Client: The target is a DUF736 domain-containing protein: MSAIGKFQSAGAEIVGEIYTIDIQLQNVRLVREENPANDDAPSHRIYAGRAEIGAAWTKASRENRPYLSLKLDDPSFKAPIFATLFQDEPGEYTLVWSRSRT

The starting antibody Fv, numbered sequentially along each chain, is: VH: QVQLVESGGGVVRPGRSLRLSCAASGFTFSDYRINWVRQAPGKGLEWVAYISRSSNYIYYRDSVKGRFTISRDDSKNTLYLQMNSLRTEDTAVYYCARARVERSGLFDINAGMDVWGLGTTVTVSS VL: DIVMTQSPLSLSVTPGEPASISCRSSQSLLHINGNYTLDWYLQKPGHSPQLLIYLTSKRASGVPDRFSGSGSGTEYTLKISRVEAEDVGVYYCMQTVGNSYTFGQGTKLEIK

This is the structural model for those sequences.
Amino acid sequence: MSAIGKFQSAGAEIVGEIYTIDIQLQNVRLVREENPANDDAPSHRIYAGRAEIGAAWTKASRENRPYLSLKLDDPSFKAPIFATLFQDEPGEYTLVWSRSRT
Amino acid sequence: QVQLVESGGGVVRPGRSLRLSCAASGFTFSDYRINWVRQAPGKGLEWVAYISRSSNYIYYRDSVKGRFTISRDDSKNTLYLQMNSLRTEDTAVYYCARARVERSGLFDINAGMDVWGLGTTVTVSS
Amino acid sequence: DIVMTQSPLSLSVTPGEPASISCRSSQSLLHINGNYTLDWYLQKPGHSPQLLIYLTSKRASGVPDRFSGSGSGTEYTLKISRVEAEDVGVYYCMQTVGNSYTFGQGTKLEIK
């Protein structure tokens, strides 16, 4: 499991950066979806500058702690990136990734 | 009894350094974000910096970045402010203040500074 | 930085009468968790500041119910329903929306 981003609350948005060997993005914004189409729709959209690069879903852990499940997908990516954004302190968030296992 | 006590203030010439301390008692210091807030004579309140409970998140007002360093030693229940390259406009009473954690909405937030010290006076004059 | 503007900068109130203090922000104080992160503090003469209201409308422990806060977006109000002599001091609003906090310039409340 790797930390691939660091985020903080910035008003109505969560703003931060994503960093991997191939991807270094600053000013990445998670923006709440105002009118989700249904309960399965994302709760947030994810932007890098003007580009929408993904979506996020509000989830709860087994310990009833909220987190955001992110799907990052952009034509420049070789494959979608799935990552978890969790609050490690009030107002501060870490984006973590791990290689999928089944 | 929950308490914060500042110390380390004094009179110094411009360009010198001071180190302020804030001693905490009566609560689990390591659970809290702590702020420094200052007040120049006859002026309003001005936020200076905070340090998160893990020390992983540290932020400063622009006018002190590069000159001031906030730190904490949880084994001593003490917050510090190292002030270098002091200027006359840094003259103020310096308070430490504990941030309250609010559990509401999607995520926890820091909401309100619910415990303040009595302040320590820093005077920078030639 | 978010600029916080208070009005009035001073007021003089007869004991038992209401008082109202406004605070305007240069941008919305809405936090992603759905709260407006605006605090009110009172600094009595010769004392440290004390928390009155947090999250726009929540009273801190020990604060009398004659103090109330309201607002949303960029406009916030502190009301004192019946001013008492012990309420004398300077009132500050403060935003904690981001990681760089700012206070209003303060409102001095006096008894006439």

Consultant: All structures and binding effects here are computed rather than measured, so they may be mistaken.

Client: Is the predicted effect of heavy-chain F107->A on affinity positive, negative, or null?

Consultant: Negative. In CDR-H3, F107 rests against the target's P66, Y67, Q87 and Y93. The mutant cannot be placed reliably, but alanine is presumably too small to cover that patch. The start remains the running best.

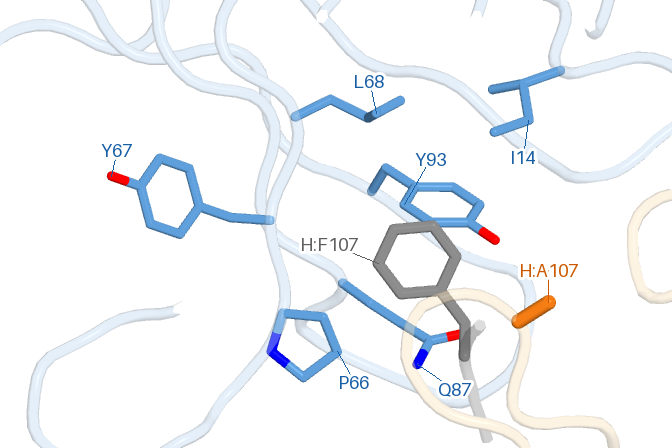
Heavy-chain F107->A, with the old side chain gray, the new one orange, and target residues including P66, Y67, Q87 and Y93 blue. The close-ups each come from a single predicted structure, whose polar contacts are dashed; the text follows the consensus of the predictions, so the two can differ.

Client: If heavy-chain F107->W were made, would you expect a stronger or weaker binder?

Consultant: Stronger, by prediction, and it becomes the running best. Tryptophan keeps the phenylalanine's contacts and also reaches target L68. Its larger ring system probably covers this mostly hydrophobic patch more fully.

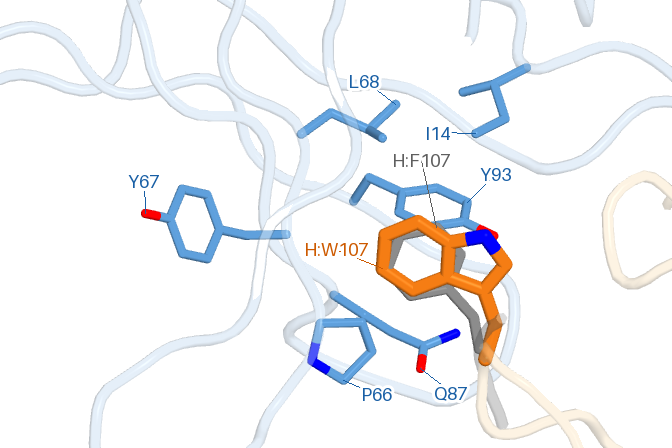
Heavy-chain F107->W beside target P66, Y67, L68, Q87 and Y93.

Client: Sort heavy-chain S52->V into one of three bins: stronger binder, weaker binder, or no change.

Consultant: Weaker binder, as modelled, so serine stays. This CDR-H2 residue hydrogen-bonds to target E89, whereas valine loses that bond and lies against target E92. A small hydroxyl likely suits these acidic neighbours better than a branched hydrocarbon.

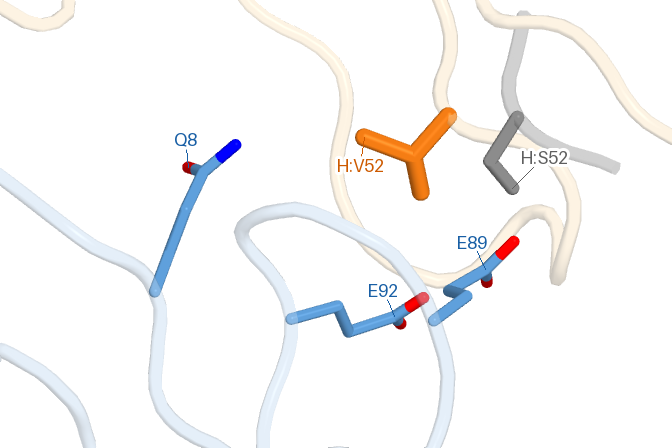
Heavy-chain S52->V with target Q8, E89 and E92.

Client: Does heavy-chain Y57->K compromise recognition of the target?

Consultant: Yes, predicted recognition suffers badly, so tyrosine stays. In the running best, this CDR-H2 ring leans on target E92. Lysine might seem a natural partner for glutamate, but the mutant has no trustworthy pose, so blaming the lost tyrosine contact is only an inference.

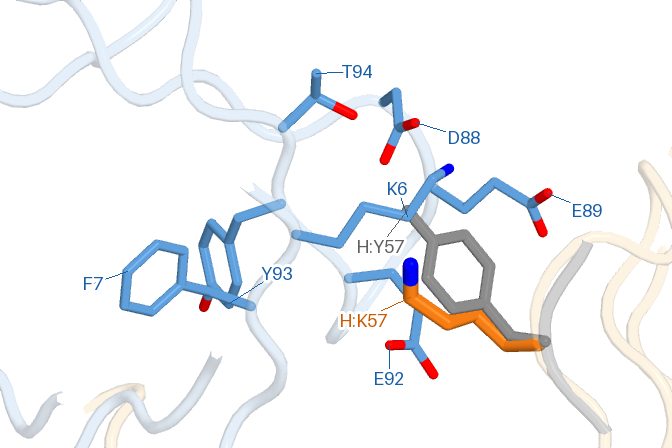
Heavy-chain Y57->K laid onto the earlier design's pose, near target K6, D88, E89 and E92.

Client: Does the heavy-chain D108->L mutant enhance binding to the target?

Consultant: No, it reduces predicted binding and is set aside. This CDR-H3 position keeps its backbone hydrogen bond to target Q87 and its contact with P90, and adds a backbone bond with G91. However, light-chain V97 loses its backbone bond with target G11. That loss, or a preference for a polar side chain at 108, may outweigh the gain.

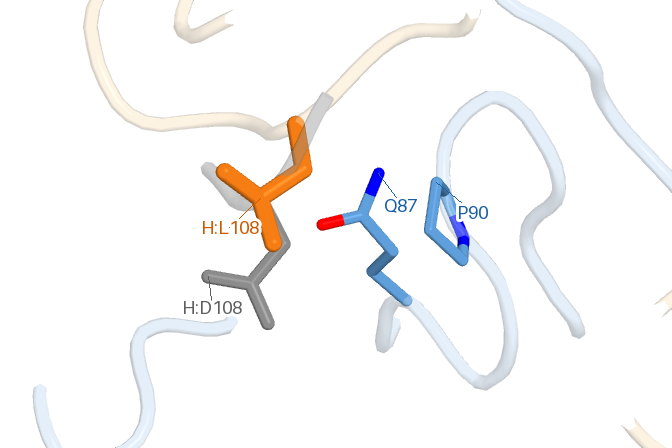
Heavy-chain D108->L next to target Q87 and P90.

Client: Is the effect of heavy-chain N110->I on computed affinity positive, negative, or null?

Consultant: Strongly positive, making this the running best. In CDR-H3, asparagine hydrogen-bonds to the backbone of target P90; isoleucine instead sits against the proline, whose nonpolar ring plausibly favors a hydrocarbon partner. Elsewhere, heavy-chain R53 gains a salt bridge to target E89 and heavy-chain Y57 a hydrogen bond to target K6, though heavy-chain R33 loses its salt bridge to target E92.

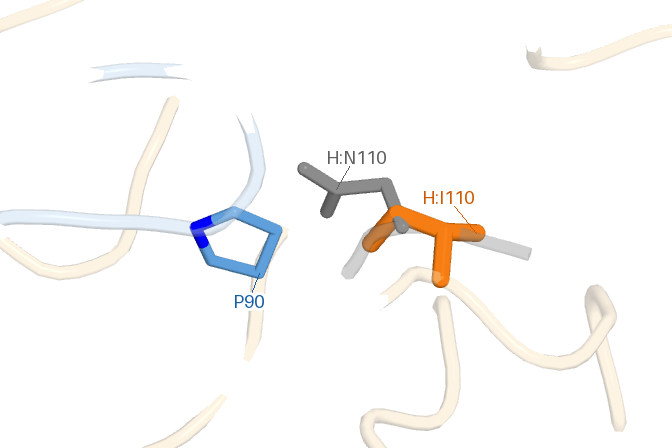
Heavy-chain N110->I beside target P90.

Client: If heavy-chain W107->F were made now, would you call the result stronger or weaker?

Consultant: Weaker in the predictions, so tryptophan is retained. Phenylalanine still meets target I14, L68, Q87 and Y93 but gives up Y67, and the salt bridge from heavy-chain R53 to target E89 disappears. Heavy-chain L106 picks up target Y67 and L68, apparently without making up for the smaller ring.

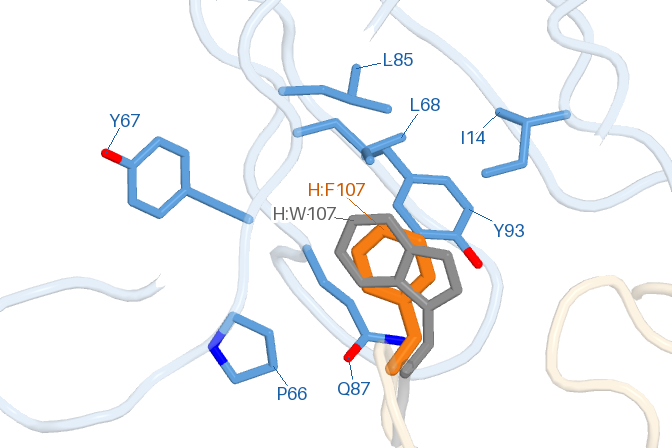
Heavy-chain W107->F among target I14, Y67, L68, Q87 and Y93.

Client: Which bin takes heavy-chain Y59->F: stronger binder, weaker binder, or no change?

Consultant: No appreciable change is predicted, and the running best stands. This CDR-H2 tyrosine hydrogen-bonds to target Q8 and E92. Phenylalanine loses both bonds but keeps the ring against E92. The hydroxyl seems to add little, perhaps because water can satisfy those partners about as well.

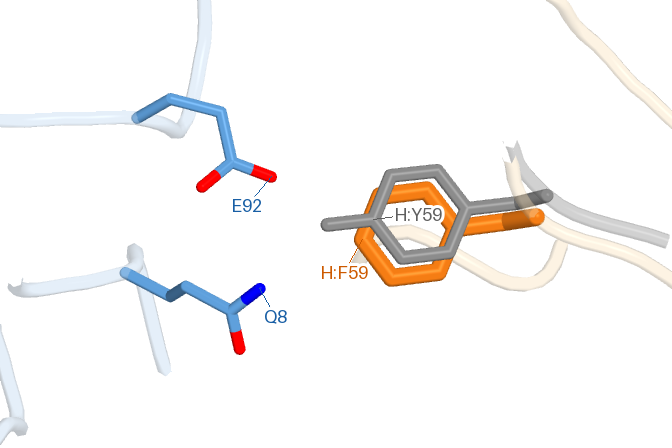
Heavy-chain Y59->F with target Q8 and E92.

Client: Does heavy-chain I109->D compromise recognition?

Consultant: No, modelled recognition is essentially unaffected, and isoleucine stays. Either residue at this CDR-H3 position only grazes target P90, which may be why such different chemistry is tolerated.

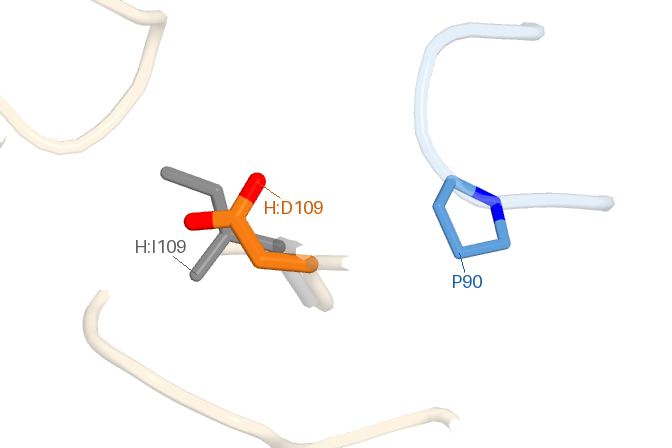
Heavy-chain I109->D near target P90.

Client: Does the light-chain H31->K mutant enhance binding?

Consultant: No, predicted binding falls sharply, and the change is dropped. In CDR-L1, histidine lightly brushes target S9, G11, A12 and Y93. Lysine makes fuller contact with S9, but light-chain L30 and I32 lose contacts with target A12, including L30's backbone hydrogen bond. A long, positive side chain may unsettle this loop's fit.

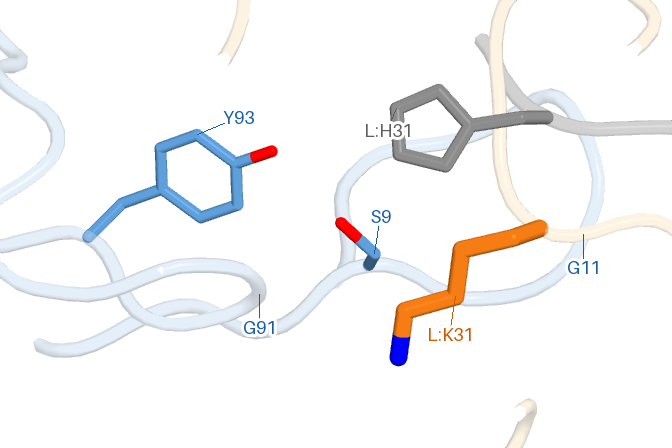
Light-chain H31->K with target S9, G11, G91 and Y93.

Client: For heavy-chain I110->E, is the expected effect on affinity positive, negative, or null?

Consultant: Strongly negative, so isoleucine remains. Glutamate still lies against target P90, but heavy-chain V101 loses its contact with that proline, and heavy-chain S52 and R53 no longer nestle against target E89. A carboxylate is probably costly beside a nonpolar ring in an already acidic stretch.

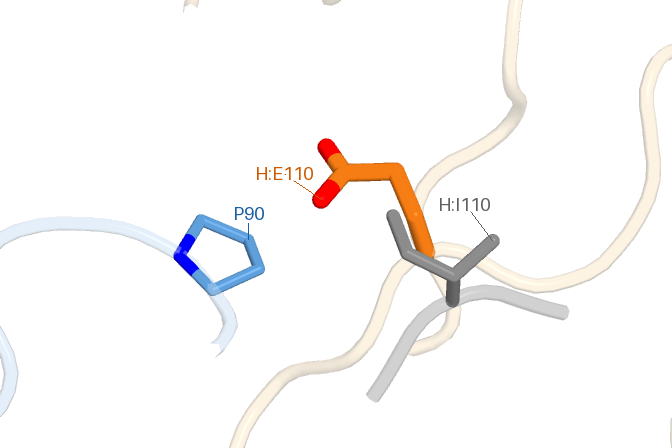
Heavy-chain I110->E beside target P90.

Client: Would heavy-chain Y57->F give a stronger or weaker binder?

Consultant: A much weaker one, as computed, so tyrosine is kept. It hydrogen-bonds to target K6 and D88 while lying along D88, E89 and E92. Phenylalanine loses both bonds and contacts K6, Q8 and E92 instead. Unlike the hydroxyl of heavy-chain Y59, this one appears to anchor its ring, something lysine would not reproduce either.

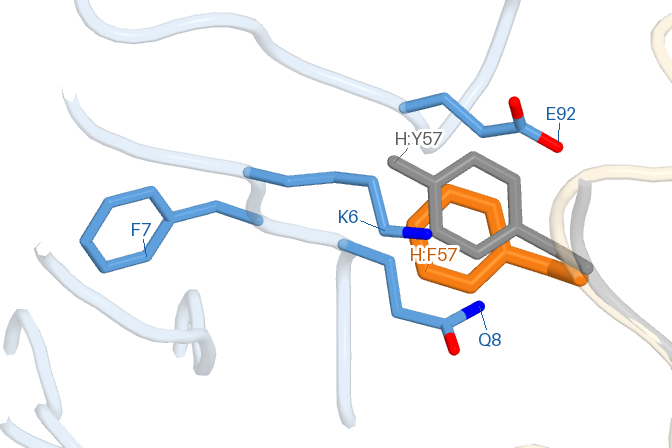
Heavy-chain Y57->F, with the old binder laid onto the new pose, near target K6, F7, Q8 and E92.

Client: How would you sort light-chain H31->D: stronger binder, weaker binder, or no change?

Consultant: Stronger binder, by prediction, and it becomes the running best. Aspartate only skims target G11 and A12, much as histidine does, so direct contacts do not explain the gain. Elsewhere the picture is mixed: heavy-chain W107 trades target I14 for P66, and light-chain L30 loses its backbone bond with target A12. Given the lysine result, a short, negative side chain may suit this spot.

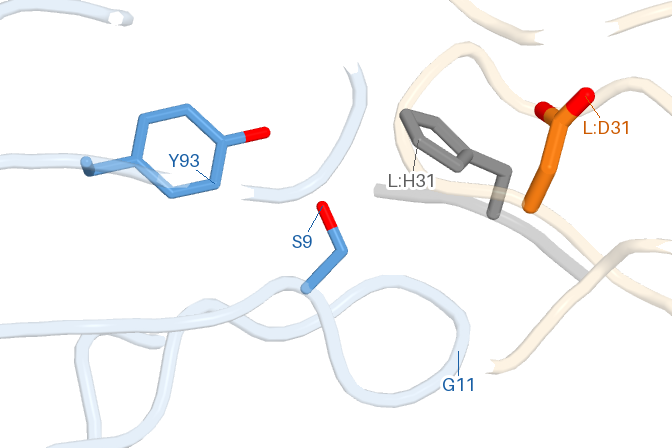
Light-chain H31->D near target S9, G11 and Y93.

Client: Is recognition compromised by light-chain L30->F?

Consultant: No, it is predicted to be about the same, so leucine stays. Both side chains rest on target A12 from CDR-L1. An alanine presumably offers little extra surface for a bigger ring to cover.

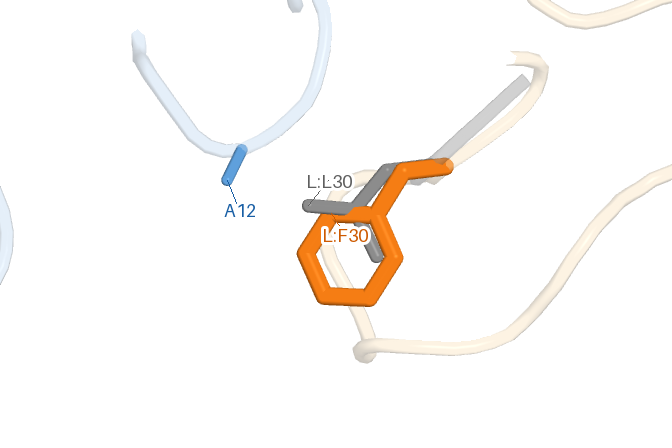
Light-chain L30->F beside target A12.

Client: Does light-chain D31->I enhance binding to the target?

Consultant: No, it greatly reduces modelled binding, and aspartate is retained. Both residues make only glancing contact with target G11 and A12, leaving the drop unexplained locally. Farther away, heavy-chain S54 loses its backbone bond to target E89. Together with histidine and lysine, isoleucine suggests that small size, negative charge, or both matter here.

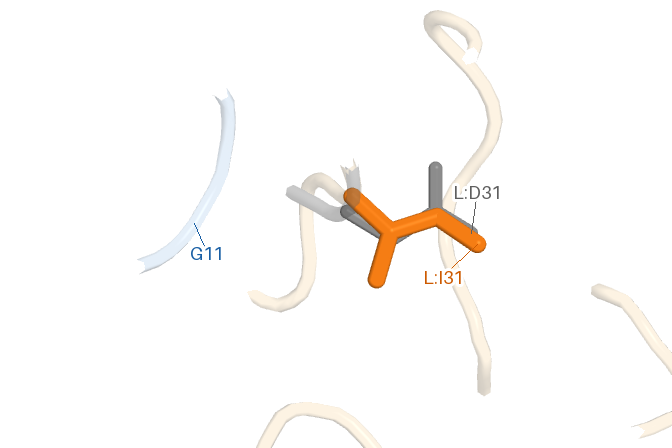
Light-chain D31->I near target G11.

Client: Is the predicted effect of heavy-chain D108->N on affinity positive, negative, or null?

Consultant: Essentially null, so the running best keeps aspartate. Asparagine preserves the backbone hydrogen bond to target Q87. The charge therefore seems dispensable, while the leucine result hints that a compact polar residue is still preferred.

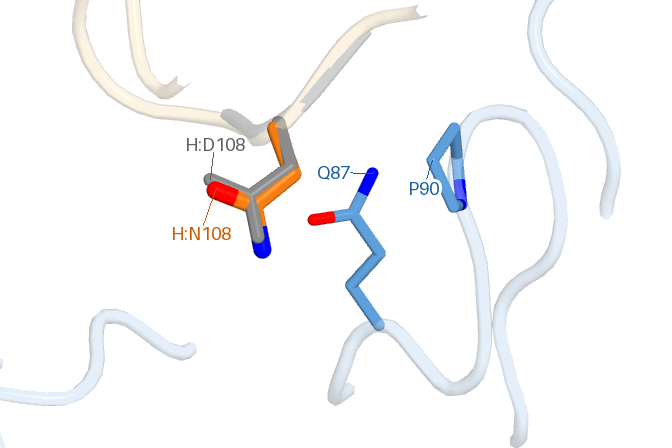
Heavy-chain D108->N with target Q87 and P90.

Client: Which design ranks best overall?

Consultant: The one carrying heavy-chain F107->W + heavy-chain N110->I + light-chain H31->D. It is predicted to bind far better than the start, and its interface is modelled with confidence.

Its sequence is: VH: QVQLVESGGGVVRPGRSLRLSCAASGFTFSDYRINWVRQAPGKGLEWVAYISRSSNYIYYRDSVKGRFTISRDDSKNTLYLQMNSLRTEDTAVYYCARARVERSGLWDIIAGMDVWGLGTTVTVSS VL: DIVMTQSPLSLSVTPGEPASISCRSSQSLLDINGNYTLDWYLQKPGHSPQLLIYLTSKRASGVPDRFSGSGSGTEYTLKISRVEAEDVGVYYCMQTVGNSYTFGQGTKLEIK

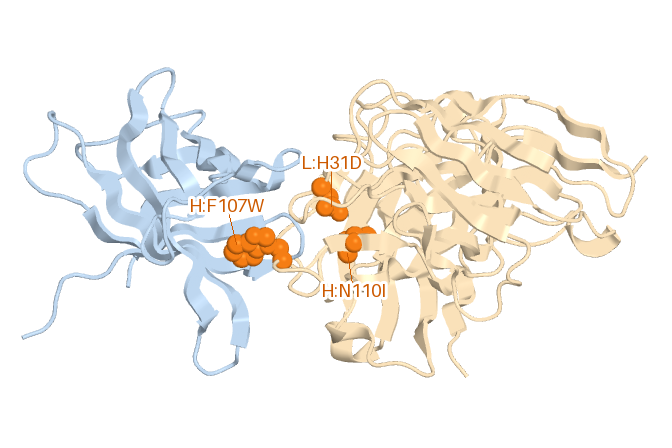
The whole final complex, with the target pale blue, the binder pale orange, and side chains that differ from the start as orange spheres.

Client: What does this target want from a binder?

Consultant: The predictions favor two hydrophobic anchors in CDR-H3: tryptophan at heavy-chain 107, spanning target P66, Y67, L68, Q87 and Y93, and isoleucine at heavy-chain 110 against target P90. Around the target's acidic D88, E89 and E92, they favor polar CDR-H2 partners: serine at heavy-chain 52 and especially tyrosine at heavy-chain 57, bonded to target K6 and D88. Heavy-chain R53 and S54 also engage target E89, and light-chain I32 lies along target G11 to I14, though no mutant tests those binder residues. Aspartate is favored at light-chain 31 despite its scant contact.

On the heavy chain, the predictions argue against shrinking 107, putting an acid at 110, removing the hydroxyl at 57, or making 52 or 108 hydrophobic. At light-chain 31, they argue against lysine and isoleucine. They leave some latitude at heavy-chain 59 and 109 and light-chain 30, and accept either aspartate or asparagine at heavy-chain 108.